# Side-chain replacements in a nanobody against a Streptomyces KTSC domain-containing protein

Target, a KTSC domain-containing protein from Streptomyces (possibly a single domain of it): MALSVSSDREWIIRNAKGRKFVYESAAEAFGELHEYGEGAVVLTREVYRGMFRTKPVTDWQEVAPPTATPEVEG

Starting nanobody, numbered sequentially along the chain: EVQLAESGGGLVEPGGSLRLSCAASGRIGSILIMGWGRQAPGKQRELVATITTFGITEYVDSVKGRFTISRDNAKNTVYLQMNSLKPEDTAVYYCNALTLLDSDDYEDSWGQGTQVTVSS

Predicted structure:
């Protein structure tokens, strides 16, 4: 495959006042979310990763909190 | 605002080593990337090493294999271990942080610099 695409994700908590705090993963963000009070959300976006910097590819998207896996009847 | 304080520069013989430190303070929760730039006399400042919040590192080719960037998350500090130093490494070294602003713009912050001199 000759085509190479560099991609990565940014993860943040945005508090109710709109302040943004950077995390390395959804798990890290959700682990800290309780510290931020009501109205805080975990957001993610795709970025293009260059040598020293990243550039956003998508807008911020809210990450749903983990939920129980639906049971499969069978 | 993020404030950056460098230390560890000095005079060293060729082949020697130095370890630079940079402590970040202020709005550190918005930092995406930290790194080091350098500016030699008569040249433009250039980034030489960066590290992301989750530990991905990048280096300019001229320092690869000789310089190592690392971080201590508990201390909000990054280090640059500089081995096998050469006279062409002589420069003022500046700590850098890239932060995510509330506006979604990125902002670079720079320290005041620390002199590294490799005497021939």
């Amino acid at each position: 495959m000759a085509l190479s695409v560099s991609s990565d994700r940014e993860w943040i908590i945005r508090n109710a006042k709109g302040r943004k705090f950077v995390y390395e993963s959804a798990a890290e963000a959700f682990g800290e979310l309780h510290e931020y009070g009501e109205g805080a959300v975990v957001l993610t976006r795709e970025v293009y990763r260059g040598m020293f910097r990243t550039k956003p590819v998508t807008d911020w998207q809210e990450v749903a909190p983990p939920t129980a896996t639906p049971e499969v009847e069978g | 605002e993020v404030q950056l304080a460098e230390s560890g520069g000095g005079l060293v013989e060729p082949g020697g080593s130095l370890r630079l430190s940079c402590a970040a303070s202020g709005r550190i929760g918005s930092i995406l990337i930290m790194g080091w730039g350098r500016q030699a006399p008569g040249k433009q400042r250039e980034l030489v090493a960066t590290i992301t919040t989750f530990g991905i590192t990048e280096y300019v080719d001229s320092v690869k294999g000789r310089f190592t960037i690392s971080r201590d998350n508990a201390k909000n500090t990054v280090y640059l271990q500089m081995n096998s130093l050469k006279p062409e490494d002589t420069a003022v070294y500046y700590c850098n942080a890239l932060t995510l602003l509330d506006s979604d713009d990125y902002e670079d912050s720079w320290g005041q610099g620390t002199q590294v001199t490799v005497s021939s």

All structures and binding effects here were predicted by computation, and none was measured.

## Round 1: I31M and D104W

The I31M/D104W variant was predicted to bind far more weakly than the starting design. Binder I31, in CDR1, had only grazed target V22, while D104, in CDR3, had formed a salt bridge with target K20 and a hydrogen bond with W60. The bulky indole may have crowded this site, but the variant could not be placed reliably and was discarded.

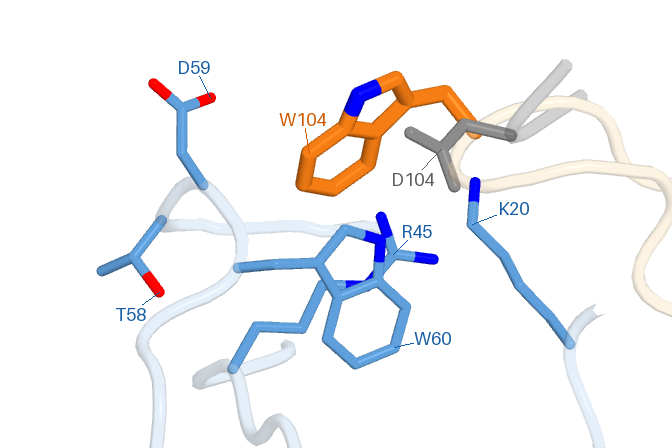
D104W laid onto the parent's pose near target K20, R45 and W60, with the old side chain gray, the new one orange and target residues blue. These views use one predicted model apiece and draw its polar contacts as dashes; the text counts only contacts that most of the models share.

## Round 2: E58G and L98V

With E58G and L98V in the sequence, predicted affinity rose. In CDR2, E58 had rested against target M51 and F52, which glycine scarcely reached. In CDR3, valine preserved the contact of L98 with target R53, and elsewhere binder I56 settled against target R49. Removing a carboxylate from nonpolar surroundings may have helped, although the two effects were not separated. This variant became the parent.

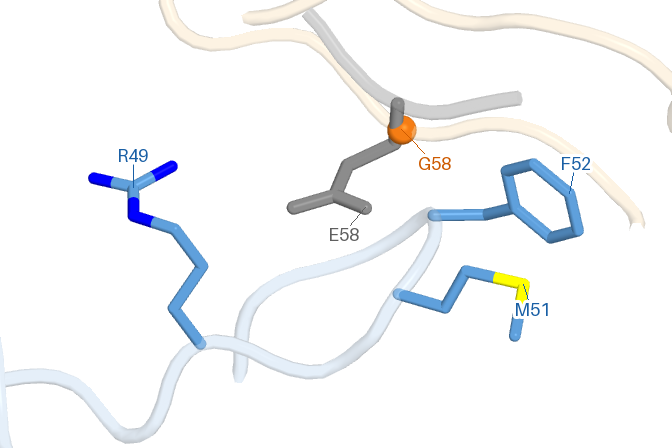
E58G beside target R49, M51 and F52.

## Round 3: T52D and D108Y

There was reason to expect much weaker binding from T52D with D108Y. Binder T52, in CDR2, had lain at the edge of target R49, and D108, in CDR3, had formed a salt bridge with target R53. Tyrosine could not supply that charge, a plausible cost. No dependable complex emerged, and the parent was retained.

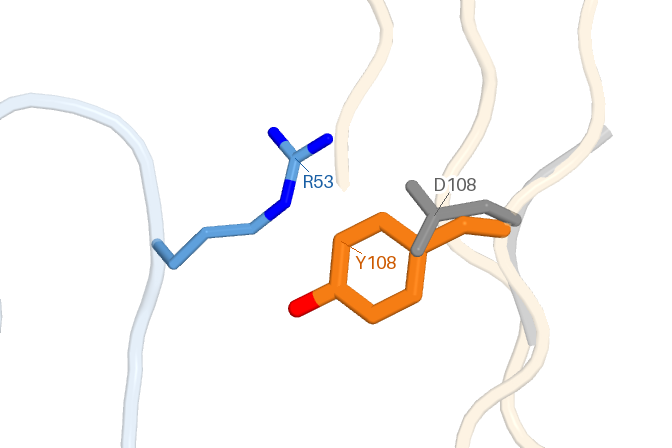
D108Y superimposed on the parent's pose, beside target R53.

## Round 4: I56R and D108Y

The computed verdict on I56R with D108Y was detrimental. Binder R56 exchanged the isoleucine's contact with target R49 for a salt bridge with D8, while Y108 lay against target F52 in place of the ion pair with R53. Binder I33, N96 and V98 also lost hold of R53. New contacts from binder R27 to target K20 and from T50 to M51 apparently did not compensate, and the pair was dropped.

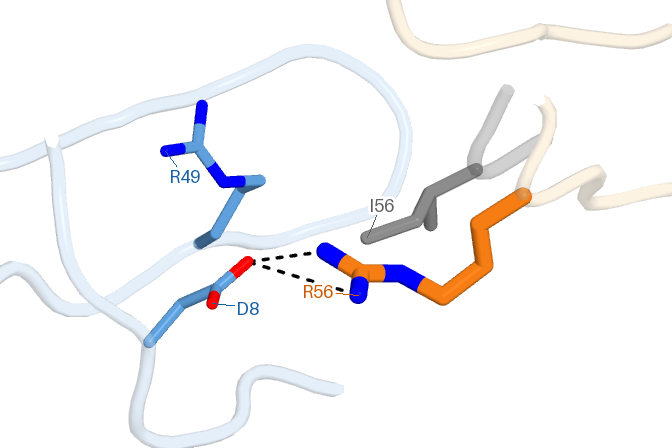
I56R with target D8 and R49.

## Round 5: L100K and Y106F

Once L100K and Y106F were introduced, modelled affinity fell sharply. Both lay in CDR3, where L100 had nestled against target K20 and W60, and Y106 had hydrogen-bonded to target E10 and R45 while touching P56. The pair put a positive charge near K20 and removed the bonding hydroxyl. Either could have accounted for the lack of a credible pose, and neither was kept.

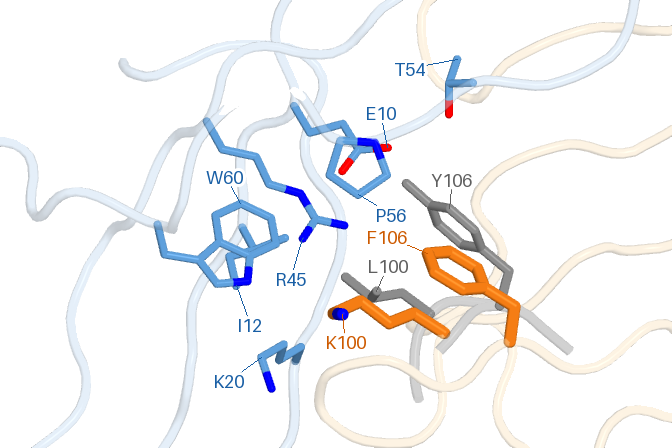
Y106F and L100K overlaid on the parent's pose, among target E10, K20, R45, P56 and W60.

## Round 6: L32V and D104S

L32V with D104S was expected to strengthen binding. In CDR1, valine kept the leucine's contact with target V22 but no longer reached E10. Serine gave up the bonds of D104 to target K20 and W60, only brushing K20 and R45. Meanwhile, the backbones of binder L101 and S103 gained hydrogen bonds to K20, and Y106 met target T54.

The D104 salt bridge was therefore dispensable in this setting. A small residue may have let CDR3 settle closer, which would also fit the result with tryptophan. Both replacements passed into the parent.

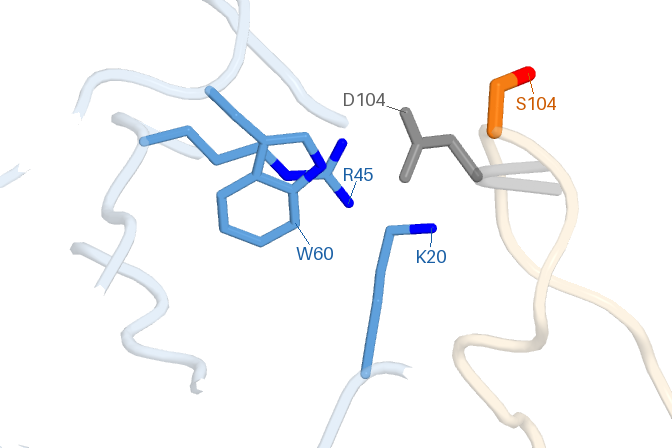
D104S near target K20, R45 and W60.

## Round 7: R27L and F54N

The R27L/F54N variant was judged highly detrimental to predicted binding. Binder R27, in CDR1, had touched target R19 despite their like charges, and F54, in CDR2, had leaned on target Y23 and E24. Leucine should have relieved the repulsion, so suspicion fell on the lost aromatic ring, though no trustworthy pose was available to check this. The parent stood.

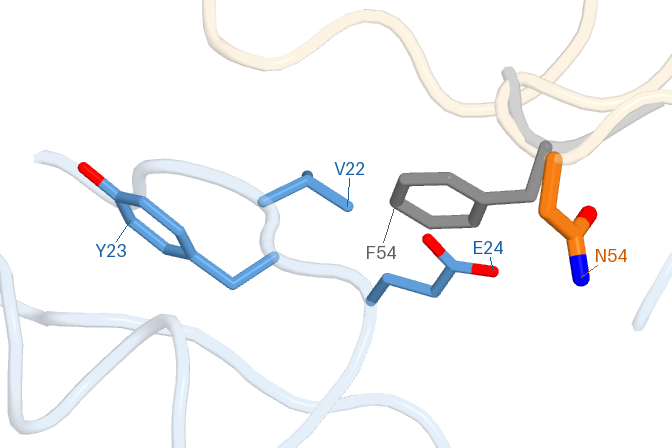
F54N laid onto the parent's pose, next to target V22, Y23 and E24.

## Round 8: G29F and V32T

With G29F and V32T in place, computed affinity was far lower. In CDR1, F29 kept the glycine's backbone hydrogen bond with target V22 and added contact with F21, while T32 still touched V22. Other contacts appeared, including a hydrogen bond from binder N73 to target E24. However, binder R27, S30 and I33 lost their respective contacts with target R19, K20 and R53. The added ring may have displaced the loop, and the pair was set aside.

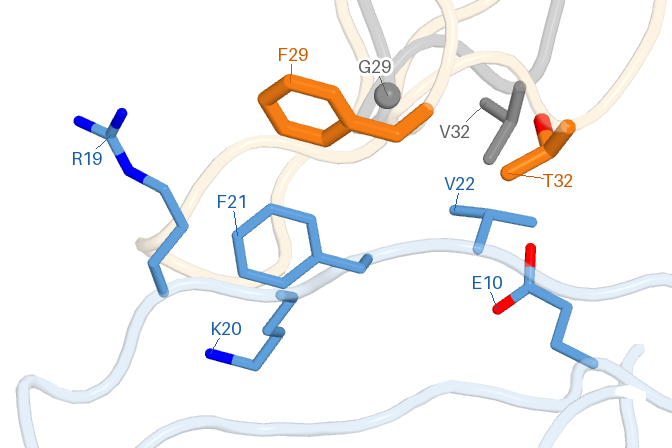
G29F and V32T with target E10, R19, K20, F21 and V22.

## Round 9: G29F and I33F

Much weaker binding was also expected from G29F with I33F. Binder G29 had paired with the backbone of target V22, and I33 had rested on target R53. Two new rings may have been too bulky for this stretch of CDR1, although the modelled complex was too uncertain to show a clash. Neither was carried forward.

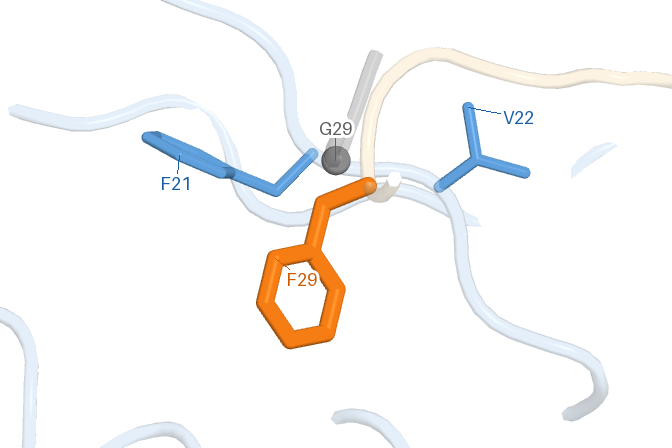
G29F beside target F21 and V22.

## Round 10: F54K and Y106T

For F54K with Y106T, the predicted effect was strongly detrimental, and the parent was kept. Binder F54 had covered target Y23 and E24, while Y106 had hydrogen-bonded to E10 and R45 and lain against T54 and P56. Threonine retained a hydroxyl but probably lacked the reach, and lysine offered no flat ring. No reliable binding mode was found.

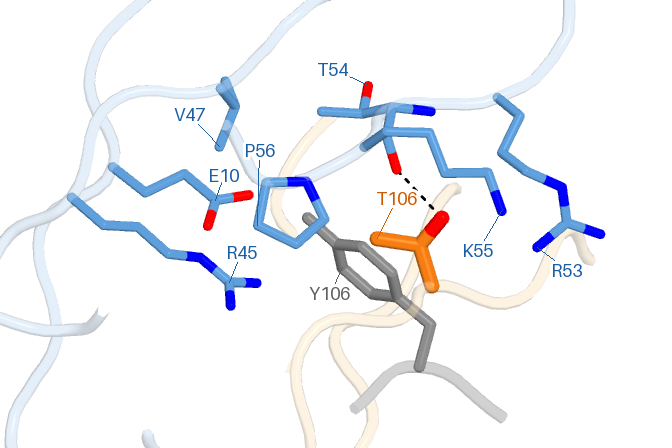
Y106T among target E10, R45, T54 and P56.

## Round 11: V32P and S103D

Once V32P and S103D were in the sequence, predicted affinity dropped steeply. Binder V32 had touched target V22, and S103 had bonded to K20 through its backbone. Proline could have distorted CDR1, or aspartate could have unsettled CDR3, but without a convincing pose the cause remained open. Both were rejected.

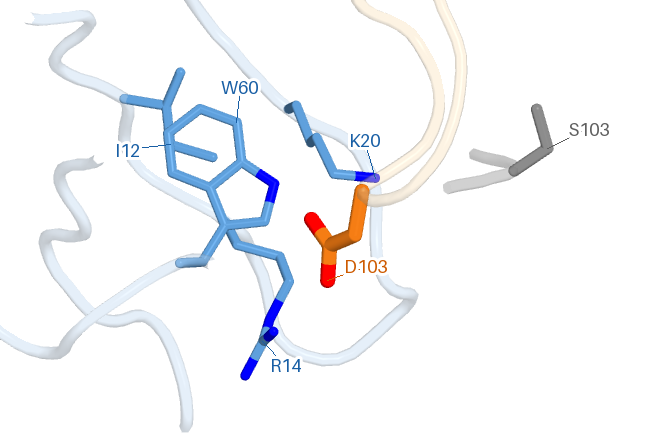
S103D placed on the parent's pose, near target I12, R14, K20 and W60.

## Round 12: I33Y and Y106F

There was reason to expect that I33Y with Y106F would greatly weaken binding. Tyrosine enlarged the binder side chain resting on target R53, while phenylalanine again removed the hydroxyl that bonded to E10 and R45. Crowding and lost hydrogen bonds were both plausible explanations. The variant's placement was unreliable, and the parent remained.

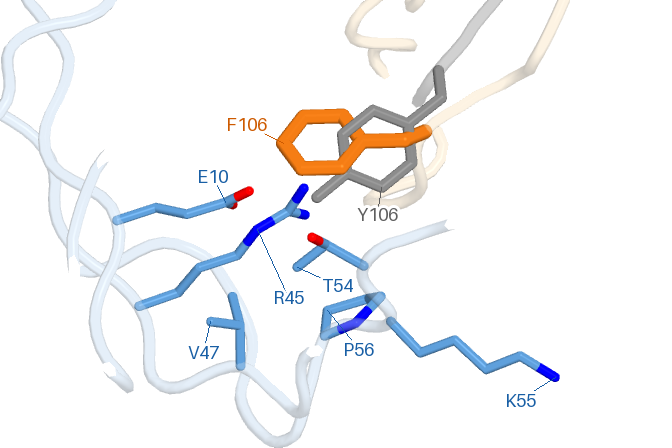
Y106F with target E10, R45, T54 and P56.

## Round 13: V98A and L101D

The V98A/L101D variant was computed to be far worse than the parent and was not kept. Both CDR3 positions held their contacts, A98 with target R53 and the D101 backbone with K20. Elsewhere, binder V32 parted from target V22, framework L47 from R53, and Y106 lost its close packing with E10. This suggested a general loosening that the local contacts did not explain.

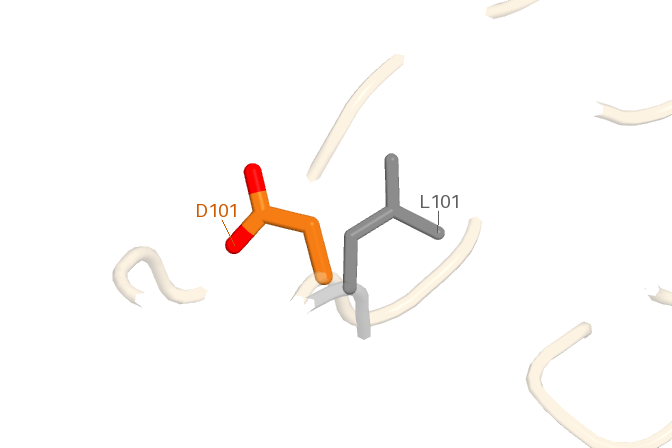
L101D, with no target residue close enough to be drawn.

## Round 14: L101N and Y106F

With L101N and Y106F introduced, expected affinity was much lower. Binder L101 had bonded to target K20 through its backbone, which asparagine could in principle also do, whereas F106 could not reproduce the hydrogen bonds to E10 and R45. Like every variant lacking Y106, this one had no dependable pose, though that loss was never tested alone. The parent was unchanged.

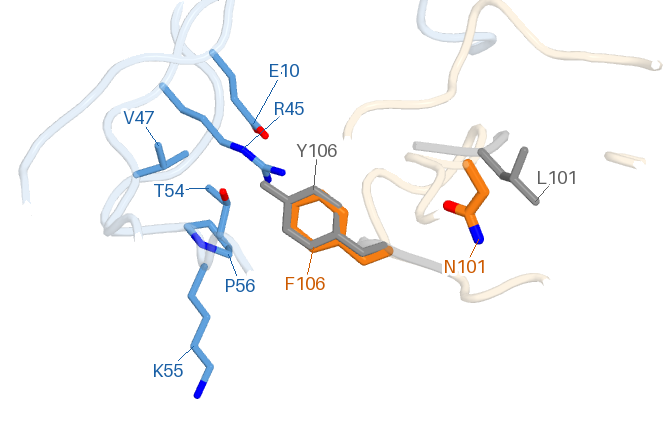
Y106F and L101N overlaid on the parent's pose, with target E10, R45, T54 and P56.

## Round 15: D102P and D108R

D102P with D108R was predicted to make binding far weaker. Binder D102 by then only skirted target G18, R19 and K20, but D108 still paired with R53. Arginine would have turned that attraction into repulsion, and proline may have constrained the CDR3 backbone. The complex could not be modelled with confidence, and the pair was discarded.

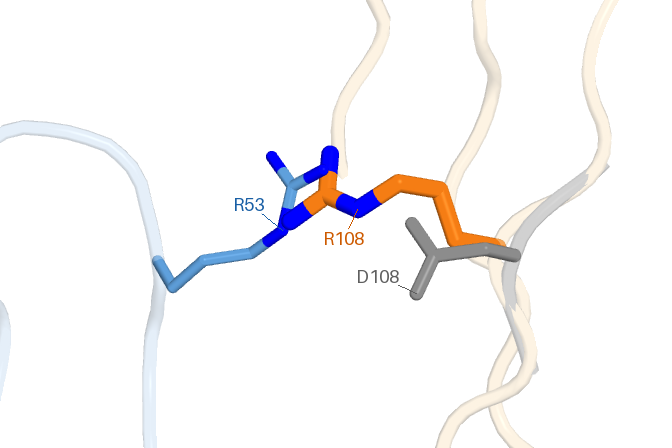
D108R superimposed on the parent's pose, beside target R53.

## Round 16: R27E and L101G

The predicted verdict on R27E with L101G was beneficial. Binder R27 had placed a positive charge beside target R19, whereas E27 formed a salt bridge with it. G101 preserved the backbone hydrogen bond to target K20, which evidently needed no side chain. The charge reversal offered the simpler explanation, although glycine may have contributed flexibility. Both were kept.

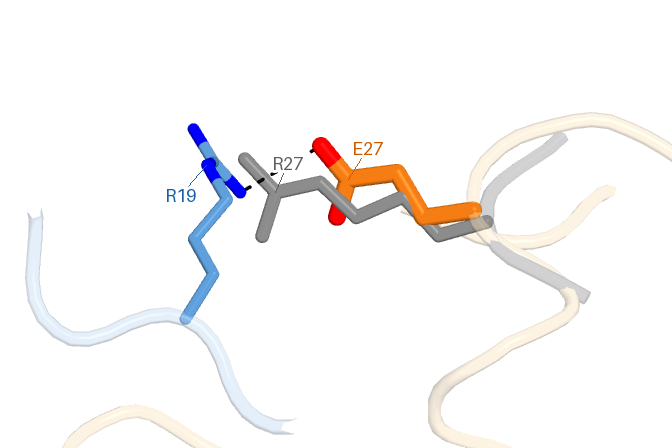
R27E beside target R19.

## The resulting design

The best design carried R27E, L32V, E58G, L98V, L101G and D104S. It was predicted to bind far better than the starting nanobody, with a confidently modelled interface.

Final sequence: EVQLAESGGGLVEPGGSLRLSCAASGEIGSIVIMGWGRQAPGKQRELVATITTFGITGYVDSVKGRFTISRDNAKNTVYLQMNSLKPEDTAVYYCNAVTLGDSSDYEDSWGQGTQVTVSS

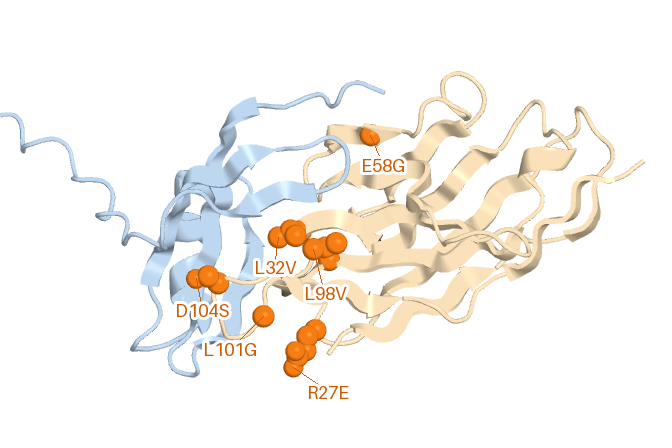
The whole final complex, with the target pale blue, the binder pale orange and side chains that differ from the start as orange spheres.

## What the target asked of a binder

Because replacements came in pairs, preferences at single positions remained inferences. The predictions favored acidic binder residues opposite two target arginines, E27 at R19 and D108 at R53. Target R53 was further held by a hydrogen bond from N96 and by the aliphatic side chains of I33, L47 and V98. They also favored tyrosine at binder position 106, with its ring against target T54 and P56 and its hydroxyl available to E10 and R45.

Along the target strand containing K20 and V22, backbone hydrogen bonds were prominent, made by binder G29 and residues 101 to 103. Small residues suited positions 29, 101 and 104. Nonpolar binder side chains completed the fit, with V32 on target V22, F54 on V22 through E24, I56 on R49, and L100 on K20 and W60. Near target M51 and F52, the favored design had glycine in place of glutamate at position 58.

The predictions counseled against aromatic bulk at binder positions 29, 33 and 104, proline at 32 or 102, and positive charge facing target R19, K20 or R53. Above all, they favored keeping F54, Y106 and D108, since every variant that gave up one of them was predicted to bind more weakly.